# Shaping a nanobody against an AsnC family regulator

The target is a bacterial AsnC family transcriptional regulator.

Target sequence: MAQWTFLTNHAHVLMCVAENPNVRLRDVALQVGITERAAQRIVTELEEAGYLEREREGRRNSYRLHTAMPLRHPLDINHRVGELLAIFARPSEGTVAASTDE

Starting nanobody, numbered sequentially like the target: EVQLVESGGGTVQPGGSLRLSCEVSGTTSNIDGMGWDRQAPGKQRELVATILSNGRIYYADSVKGRFAISRDKDKNTVYLEMNNLKPEDTAVYYCDVTRDLGGGGLFSLSWGQGTQVTVSS

A model of the two together, with the target as the first chain:
């Protein structure tokens, strides 16, 4: 693996959750390439900051993303999480970035 | 599809106050967030404030402590109370709505035509 990547592991965790709202933390950790403890910490940080909510349903978590929340860095702050995730979520159909609805 | 109608803009002196309103109609059952953007001439659009469907609120640092966002829980109306206005708050203010289009991080962001706020002596 390269020494650095363009996205942080917080962004990678959001991508895993966006793809599967019922994903197990173990699978998040494997996909991101981090320990399960690190994945738990990131999910907790995202939840505390308002980017996701988790609800336990039986033995599994169910996640709800808040794509309306802004990105955090001053260079990115005027864009929302949904705009970031849309880069990776759409194969070629009907999903929209902010400007296409107006 | 949603329709957004902003109101409440105008001209005020520095230190003054304005209250913006935005009425949202159409397909509203999947709203995740409502908020306000602004754009001054020659500048990038700036996210000003967002209120999520769960009640969580975000403010840009530039307006924190001076602006207050709220919503009418019985209607899809969002408000922005702007206090202690400064010349740098002069901009067109756009209401925005984020809708959750189902899993995979799919979303829609819509905004209205805007309402002018001018802060000048």
């Amino acid at each position: 693996m390269a020494q650095w990547t363009f996205l942080t592991n917080h962004a990678h965790v959001l991508m895993c959750v966006a793809e599967n709202p019922n994903v197990r933390l173990r699978d998040v950790a494997l996909q991101v390439g981090i320990t399960e403890r690190a994945a738990q910490r990131i999910v907790t940080e995202l939840e505390e900051a308002g980017y996701l909510e988790r609800e336990r349903e039986g033995r599994r978590n169910s996640y709800r993303l808040h794509t309306a929340m802004p990105l955090r860095h001053p260079l990115d702050i005027n864009h929302r999480v949904g705009e970031l995730l849309a880069i990776f979520a759409r194969p070629s159909e009907g999903t929209v970035a902010a400007s296409t609805d107006e | 599809e949603v329709q957004l109608v902003e109101s409440g803009g105008g001209t005020v002196q520095p230190g003054g106050s304005l209250r913006l309103s935005c009425e949202v109609s159409g397909t509203t059952s999947n709203i995740d967030g409502m908020g306000w953007d602004r754009q001054a001439p020659g500048k990038q659009r700036e996210l000003v404030a967002t209120i999520l469907s769960n009640g969580r609120i975000y403010y840009a640092d530039s307006v924190k402590g001076r602006f207050a966002i709220s919503r009418d829980k019985d209607k899809n109306t969002v408000y922005l109370e702007m206090n202690n206005l400064k010349p740098e708050d002069t901009a067109v203010y756009y209401c925005d709505v984020t809708r959750d289009l189902g899993g995979g991080g799919l979303f829609s962001l819509s905004w209205g035509q805007g309402t002018q706020v001018t802060v000048s002596s």

All structures and binding changes here are computed predictions, not measurements.

## Candidate 1

S53A/S108D leaves predicted affinity essentially unchanged. In the binder's CDR2, alanine removes the hydroxyl that Ser53 uses to hydrogen-bond to target Arg64, while CDR3 position 108 has no lasting target contact before or after. That hydrogen bond seems dispensable here. The starting design remains the running best.

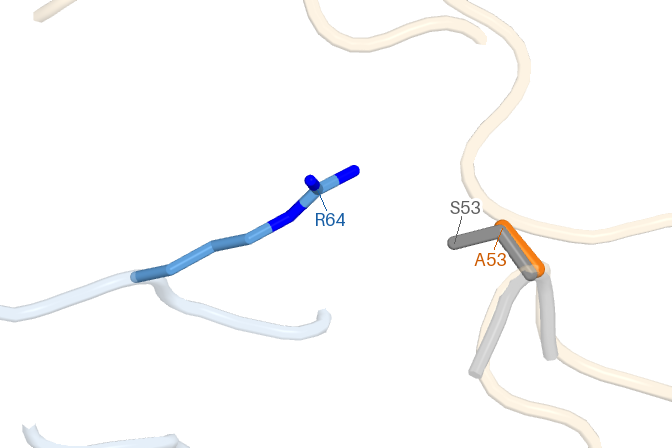
S53A beside target Arg64, with the old side chain gray, the new one orange and target residues blue. Here and below, any dashes link polar atoms that lie close in one sampled model; the text counts only contacts that most of the models share.

## Candidate 2

D32S/S53D/Y58V is neutral in the calculation and is not kept. Serine in CDR1 gives up Asp32's salt bridge to target Arg64 and its hydrogen bonds to His66 and the Thr67 and Ala68 backbone. The new Asp53 pairs with Arg64 instead, possibly compensating. In CDR2, Val58 retains Tyr58's contact with target Pro70 but trades Ile77 for Met69.

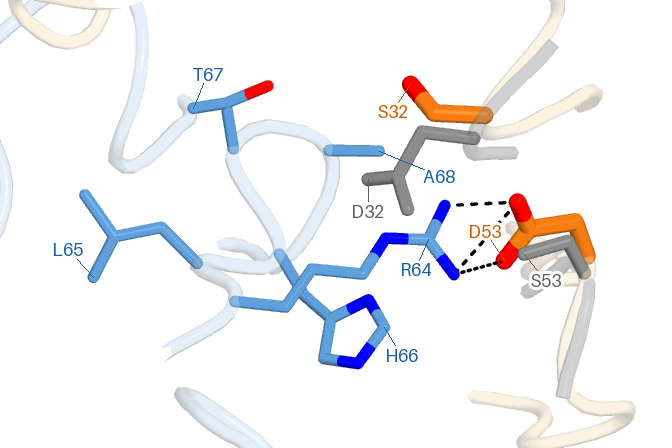
D32S and S53D near target Arg64 through Ala68.

## Candidate 3

D32N/D96A/G104Y is predicted to improve binding. Asn32 gives up the Arg64 salt bridge but hydrogen-bonds to the target backbone at Leu65, Thr67 and Ala68. An amide can both donate and accept hydrogen bonds, which may suit this stretch.

In CDR3, Ala96 loses the salt bridge to target Arg80, and framework Asp37 takes it over. Tyr104 exchanges glycine's backbone bond to target Ala18 for packing against Met15, Ala18, Glu19 and Phe88. The contributions cannot be separated, and all three mutations enter the running best.

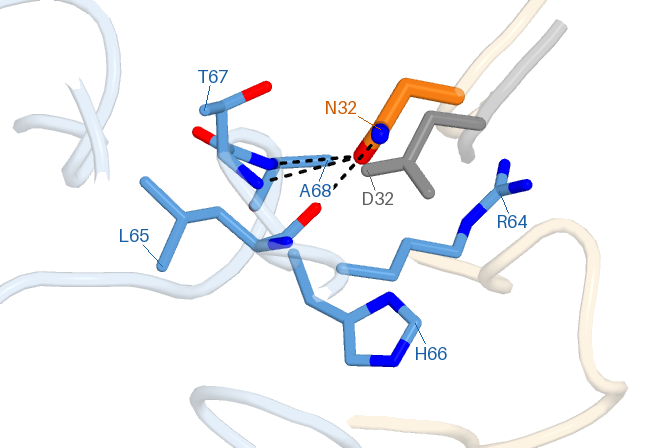
D32N alongside target Arg64 through Ala68.

## Candidate 4

With R56Q/L109I, the modelled interaction is about as strong as before. In CDR2, glutamine hydrogen-bonds to the backbone of target Gly50, where arginine used Ala49. In CDR3, Ile109 still lies against target Arg80, losing Glu83 but adding a backbone bond to Ser99. These look like even exchanges, and neither is retained.

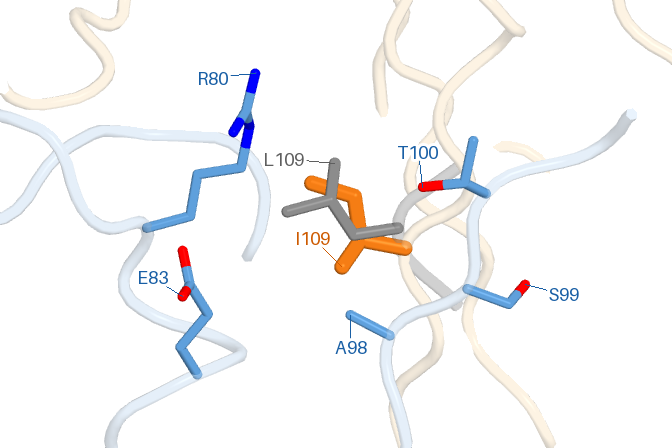
L109I among target Arg80, Glu83 and Ala98 through Thr100.

## Candidate 5

Predicted affinity decreases with N32V/L101F/F107Y. Valine has no polar side-chain atoms to maintain Asn32's hydrogen bonds to the target backbone. In CDR3, Phe101 finds no stable partner, like the leucine before it, and Tyr107 preserves phenylalanine's contacts with target Gly82, Glu83 and Ala86 while adding Ala98. Position 32 is thus the likeliest cause, and the running best stands.

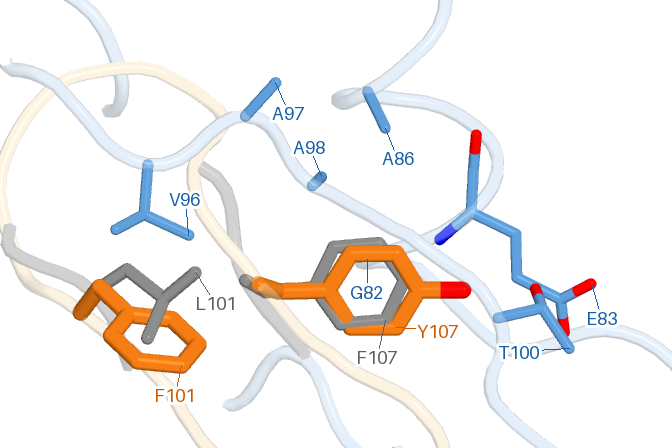
F107Y and L101F with target Gly82, Glu83, Ala86 and Val96 through Ala98.

## Candidate 6

N32E/T98I/L101I is disfavored by the calculation and set aside. The longer, charged Glu32 hydrogen-bonds to target His66 but loses asparagine's backbone bonds. In CDR3, Ile98 adds target Arg80 to its Ala68 contact, and Ile101 reaches Ala97. The extra packing apparently cannot make up for the lost polar fit.

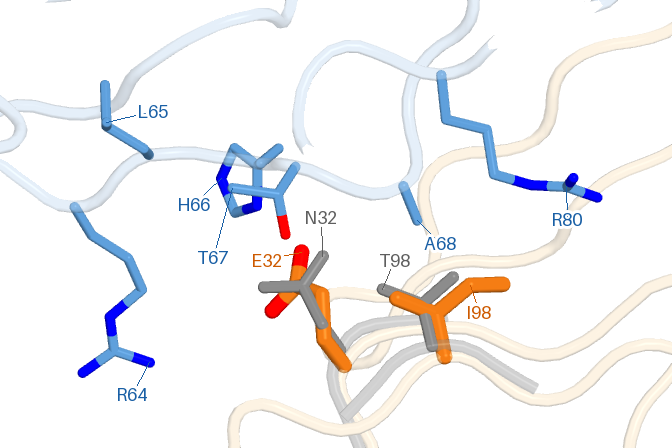
N32E and T98I near target Arg64 through Ala68 and Arg80.

## Candidate 7

T28I/Y104R brings a predicted gain and becomes the running best. Arg104 replaces tyrosine's broad packing with a salt bridge to target Glu19 and a backbone bond to Ala18, although it also approaches the like-charged Arg90. CDR1 position 28 holds no steady target contact in either form. Charge pairing is the more plausible explanation, though an indirect effect of Ile28 remains possible.

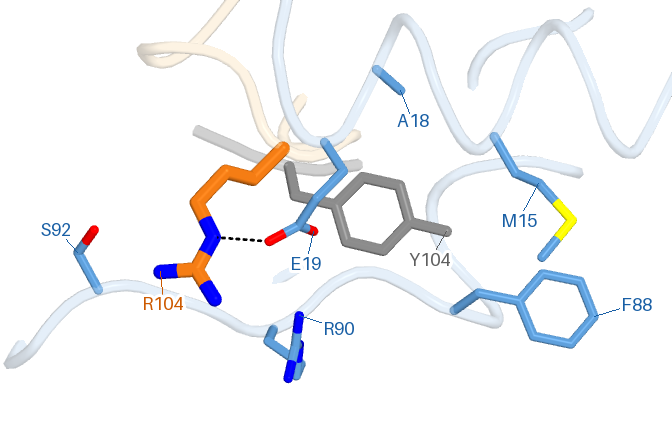
Y104R near target Met15, Ala18, Glu19, Phe88 and Arg90.

## Candidate 8

The modelled interaction gets weaker with T50S/L52I, so both CDR2 mutations are dropped. Serine lacks the methyl group of Thr50 and largely loses its packing on target Ala68. Ile52 touches target His66, Ala68 and Met69 just as leucine does. The missing methyl or isoleucine's different branching could be responsible, but these modest contact changes do not settle it.

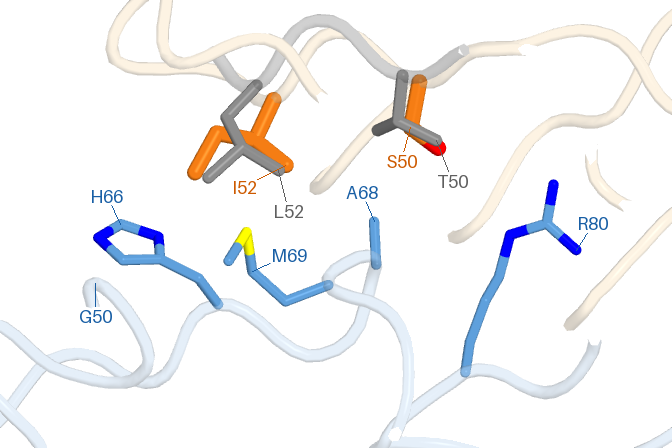
L52I and T50S near target His66, Ala68, Met69 and Arg80.

## Candidate 9

L52S/L106R/F107P is favored by the calculation. Ser52 keeps only target His66 from leucine's contacts, while binder Arg56 now rests against Met69. In CDR3, position 106 moves from target Pro91 to Ala89. Pro107 packs against Gly82 and Leu85 of a target helix, where phenylalanine covered Gly82, Glu83 and Ala86. Binder Arg104 loses its backbone bond to Ala18.

Proline restricts backbone motion and may hold the loop in a useful shape, but no mutation is tested alone. All three are carried into the running best.

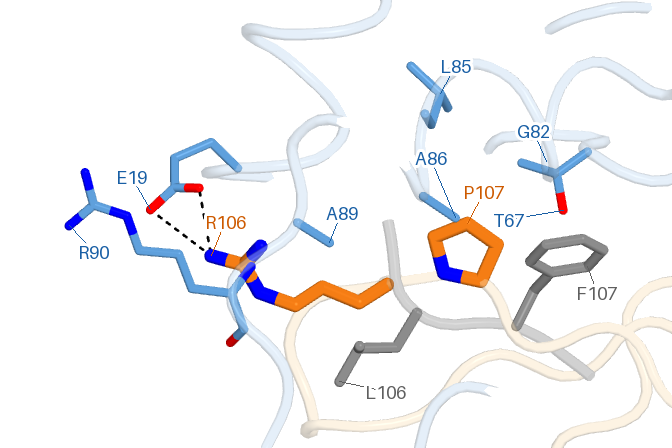
F107P and L106R near target Gly82, Leu85, Ala86 and Ala89.

## Candidate 10

G35F/P107G produces a large predicted loss and is discarded. At the end of CDR1, Gly35 only grazes target Arg80, whereas phenylalanine presses against Arg80 and Ala68. Gly107 loses proline's helix contacts, and the nanobody shifts on the target. Crowding at 35 and a looser CDR3 are both plausible causes.

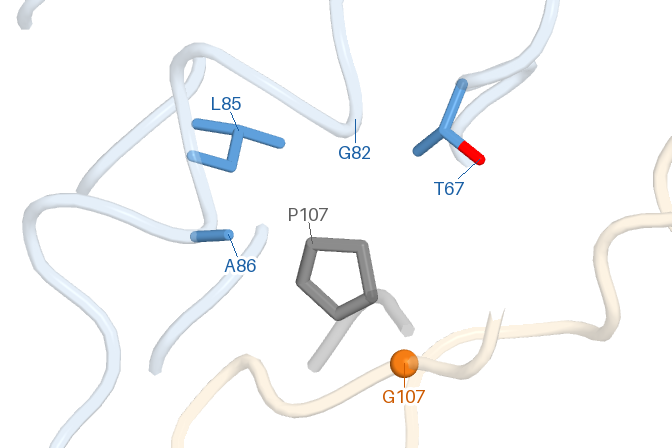
P107G beside target Thr67, Gly82, Leu85 and Ala86.

## Candidate 11

R56N/T98N/S110D makes no appreciable difference to predicted binding. The shorter Asn56 gives up arginine's hydrogen bonds to the target backbone at Glu48 and Ala49. Asn98 keeps target Ala68 but loses Thr67, and CDR3 position 110 stays without a steady partner. Arg56's many contacts may contribute less than their number suggests. The running best is unchanged.

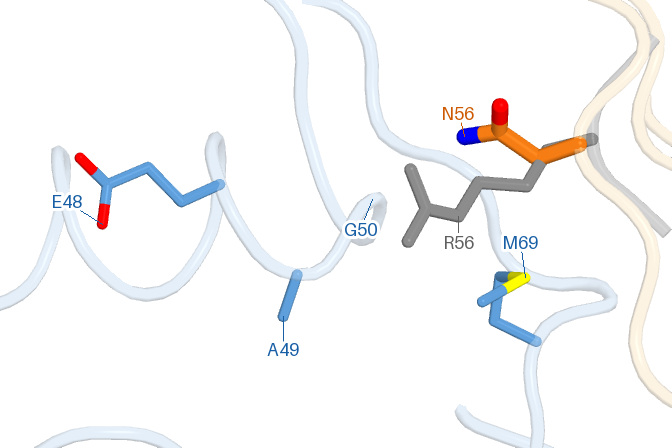
R56N next to target Glu48, Ala49, Gly50 and Met69.

## Candidate 12

Predicted affinity falls sharply with G35H/R106S/P107F, which is not kept. His35 packs on target Ala68 and Arg80 and hydrogen-bonds to the latter, yet the binding pose moves. Ser106 loses target Ala89, while Phe107 returns to Gly82, Glu83 and Ala86. Since earlier designs accommodate Phe107, suspicion falls more on the bulk at 35.

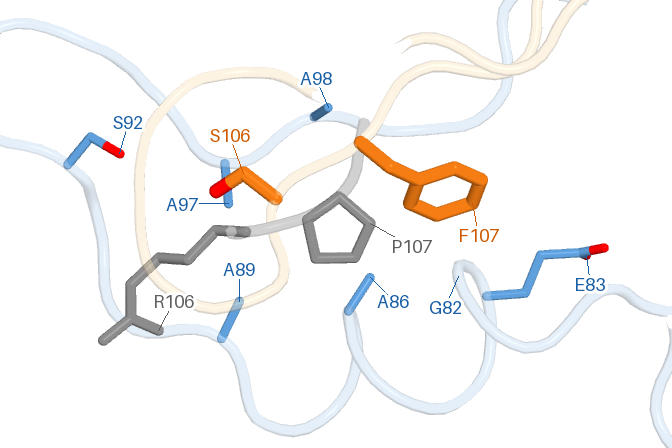
P107F and R106S near target Gly82, Glu83, Ala86 and Ala89.

## Candidate 13

S52K/N54V is predicted to impair binding severely, and no reliable complex emerges. In the running best, which stands, both CDR2 residues touch target His66 and Asn54 hydrogen-bonds to it. Valine cannot form that side-chain bond, and lysine brings length and positive charge near a surface bearing Arg64. Either could disrupt recognition, but the new contacts are unknown.

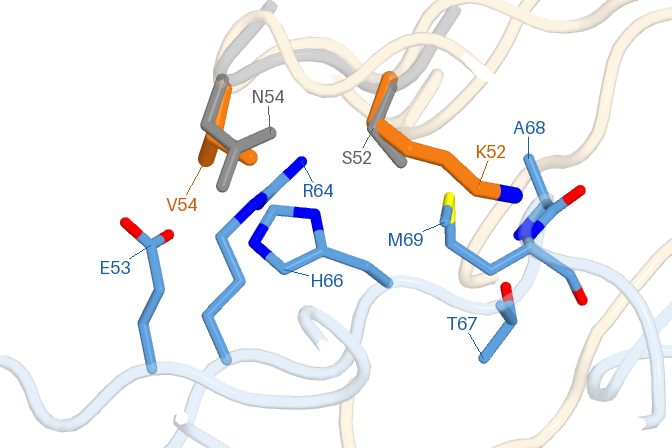
S52K and N54V laid onto the earlier pose, near target Glu53, Arg64 and His66 through Met69.

## Candidate 14

The calculation disfavors I31F/S53N/Y58S, and it goes no further. In CDR1, Phe31 loses isoleucine's marginal contact with target Arg64, and Asn53 loses serine's hydrogen bond to it. Ser58 keeps target Pro70 but not Ile77. Alanine at 53 and valine at 58 appear in neutral candidates, so losing nonpolar surface at 58 is one possible explanation.

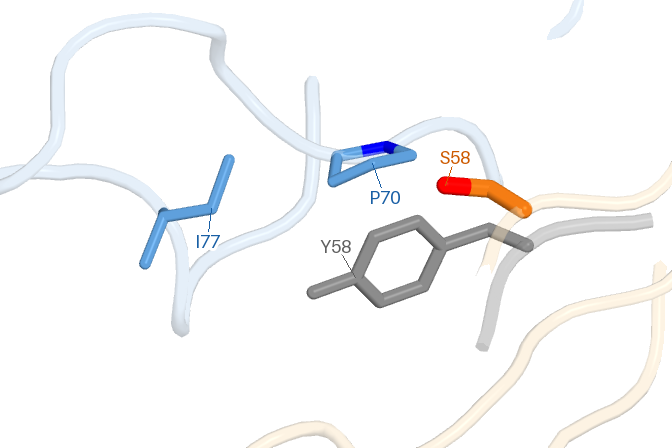
Y58S facing target Pro70 and Ile77.

## Candidate 15

With T50F/R56F/T98V, the predicted loss is large and the nanobody cannot be placed with confidence. Thr50 sits at the edge of contact with target Ala68, Met69, Pro70 and Arg80, where a phenyl ring may not fit. Phe56 lacks arginine's hydrogen-bonding groups, and Val98 lacks the hydroxyl of the threonine lying on target Thr67 and Ala68. Because 56 and 98 tolerate other changes, position 50 is the leading suspect. None is adopted.

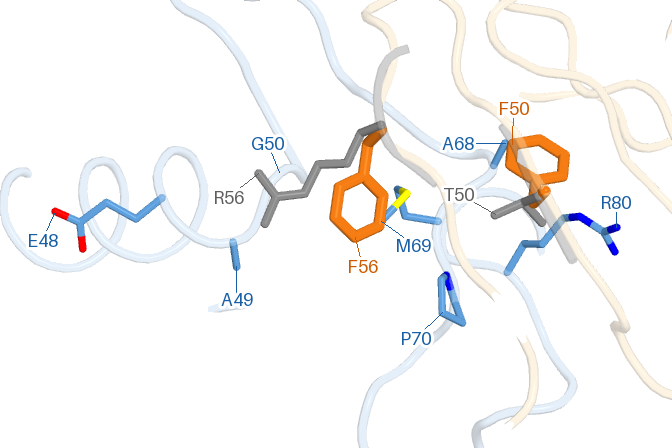
R56F and T50F laid onto the earlier pose, near target Glu48 through Gly50, Ala68 through Pro70 and Arg80.

## Candidate 16

G35H/P107L/L109I is strongly disfavored and yields no dependable pose. It enlarges position 35 beside target Arg80, removes the proline resting on Gly82 and Leu85, and alters the leucine on Arg80 and Glu83. L109I is tolerated in candidate 4, which points toward the other two mutations. Every change at 35 also comes with loss of Pro107, so their effects stay entangled. The running best holds.

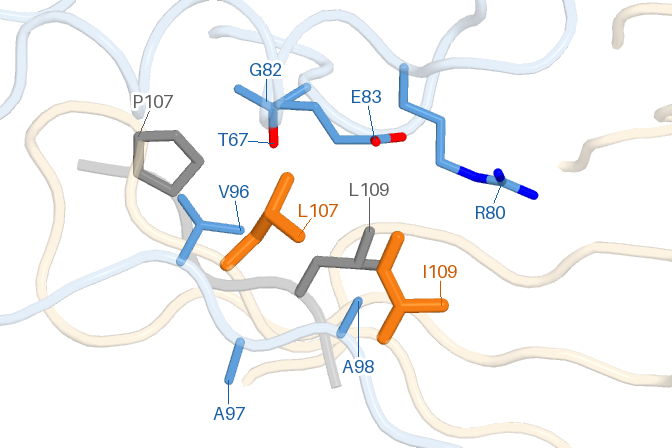
P107L and L109I near target Thr67, Arg80, Gly82 and Glu83.

## The resulting design

Candidate 9 is the best overall. It carries T28I/D32N/L52S/D96A/G104R/L106R/F107P and is predicted to bind far more strongly than the start, with a confidently modelled interface.

Final sequence: EVQLVESGGGTVQPGGSLRLSCEVSGTISNINGMGWDRQAPGKQRELVATISSNGRIYYADSVKGRFAISRDKDKNTVYLEMNNLKPEDTAVYYCAVTRDLGGRGRPSLSWGQGTQVTVSS

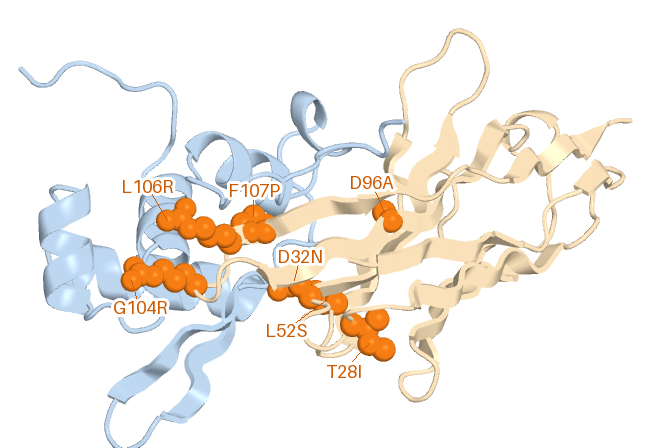
The final complex, with the target pale blue, the binder pale orange and side chains that differ from the start as orange spheres.

## What this target wants

Along target Arg64 through Pro70, the predictions favor compact polar binder residues: Asn32 for the backbone, Ser52 and Asn54 for His66, and acidic Asp100 for Arg64. Tyr58 supplies nonpolar surface for target Pro70 and Ile77.

The framework also carries the modelled interface, with binder Asp37 pairing with target Arg80 and binder Arg45 and Leu47 engaging Asn78. In CDR3, Pro107 and Leu109 cover the helix around target Gly82, and Arg106 rests on Ala89. Arginine at 104 arrives with a predicted gain, although its Glu19 salt bridge is not a steady feature of the final model.

Binder positions 53, 56, 108 and 110 appear more forgiving. The calculations argue against valine or glutamate at 32, rings at 35 or 50, the Lys52/Val54 pair, and giving up Pro107 while enlarging position 35. Each of these preferences is inferred from mutations made in combination.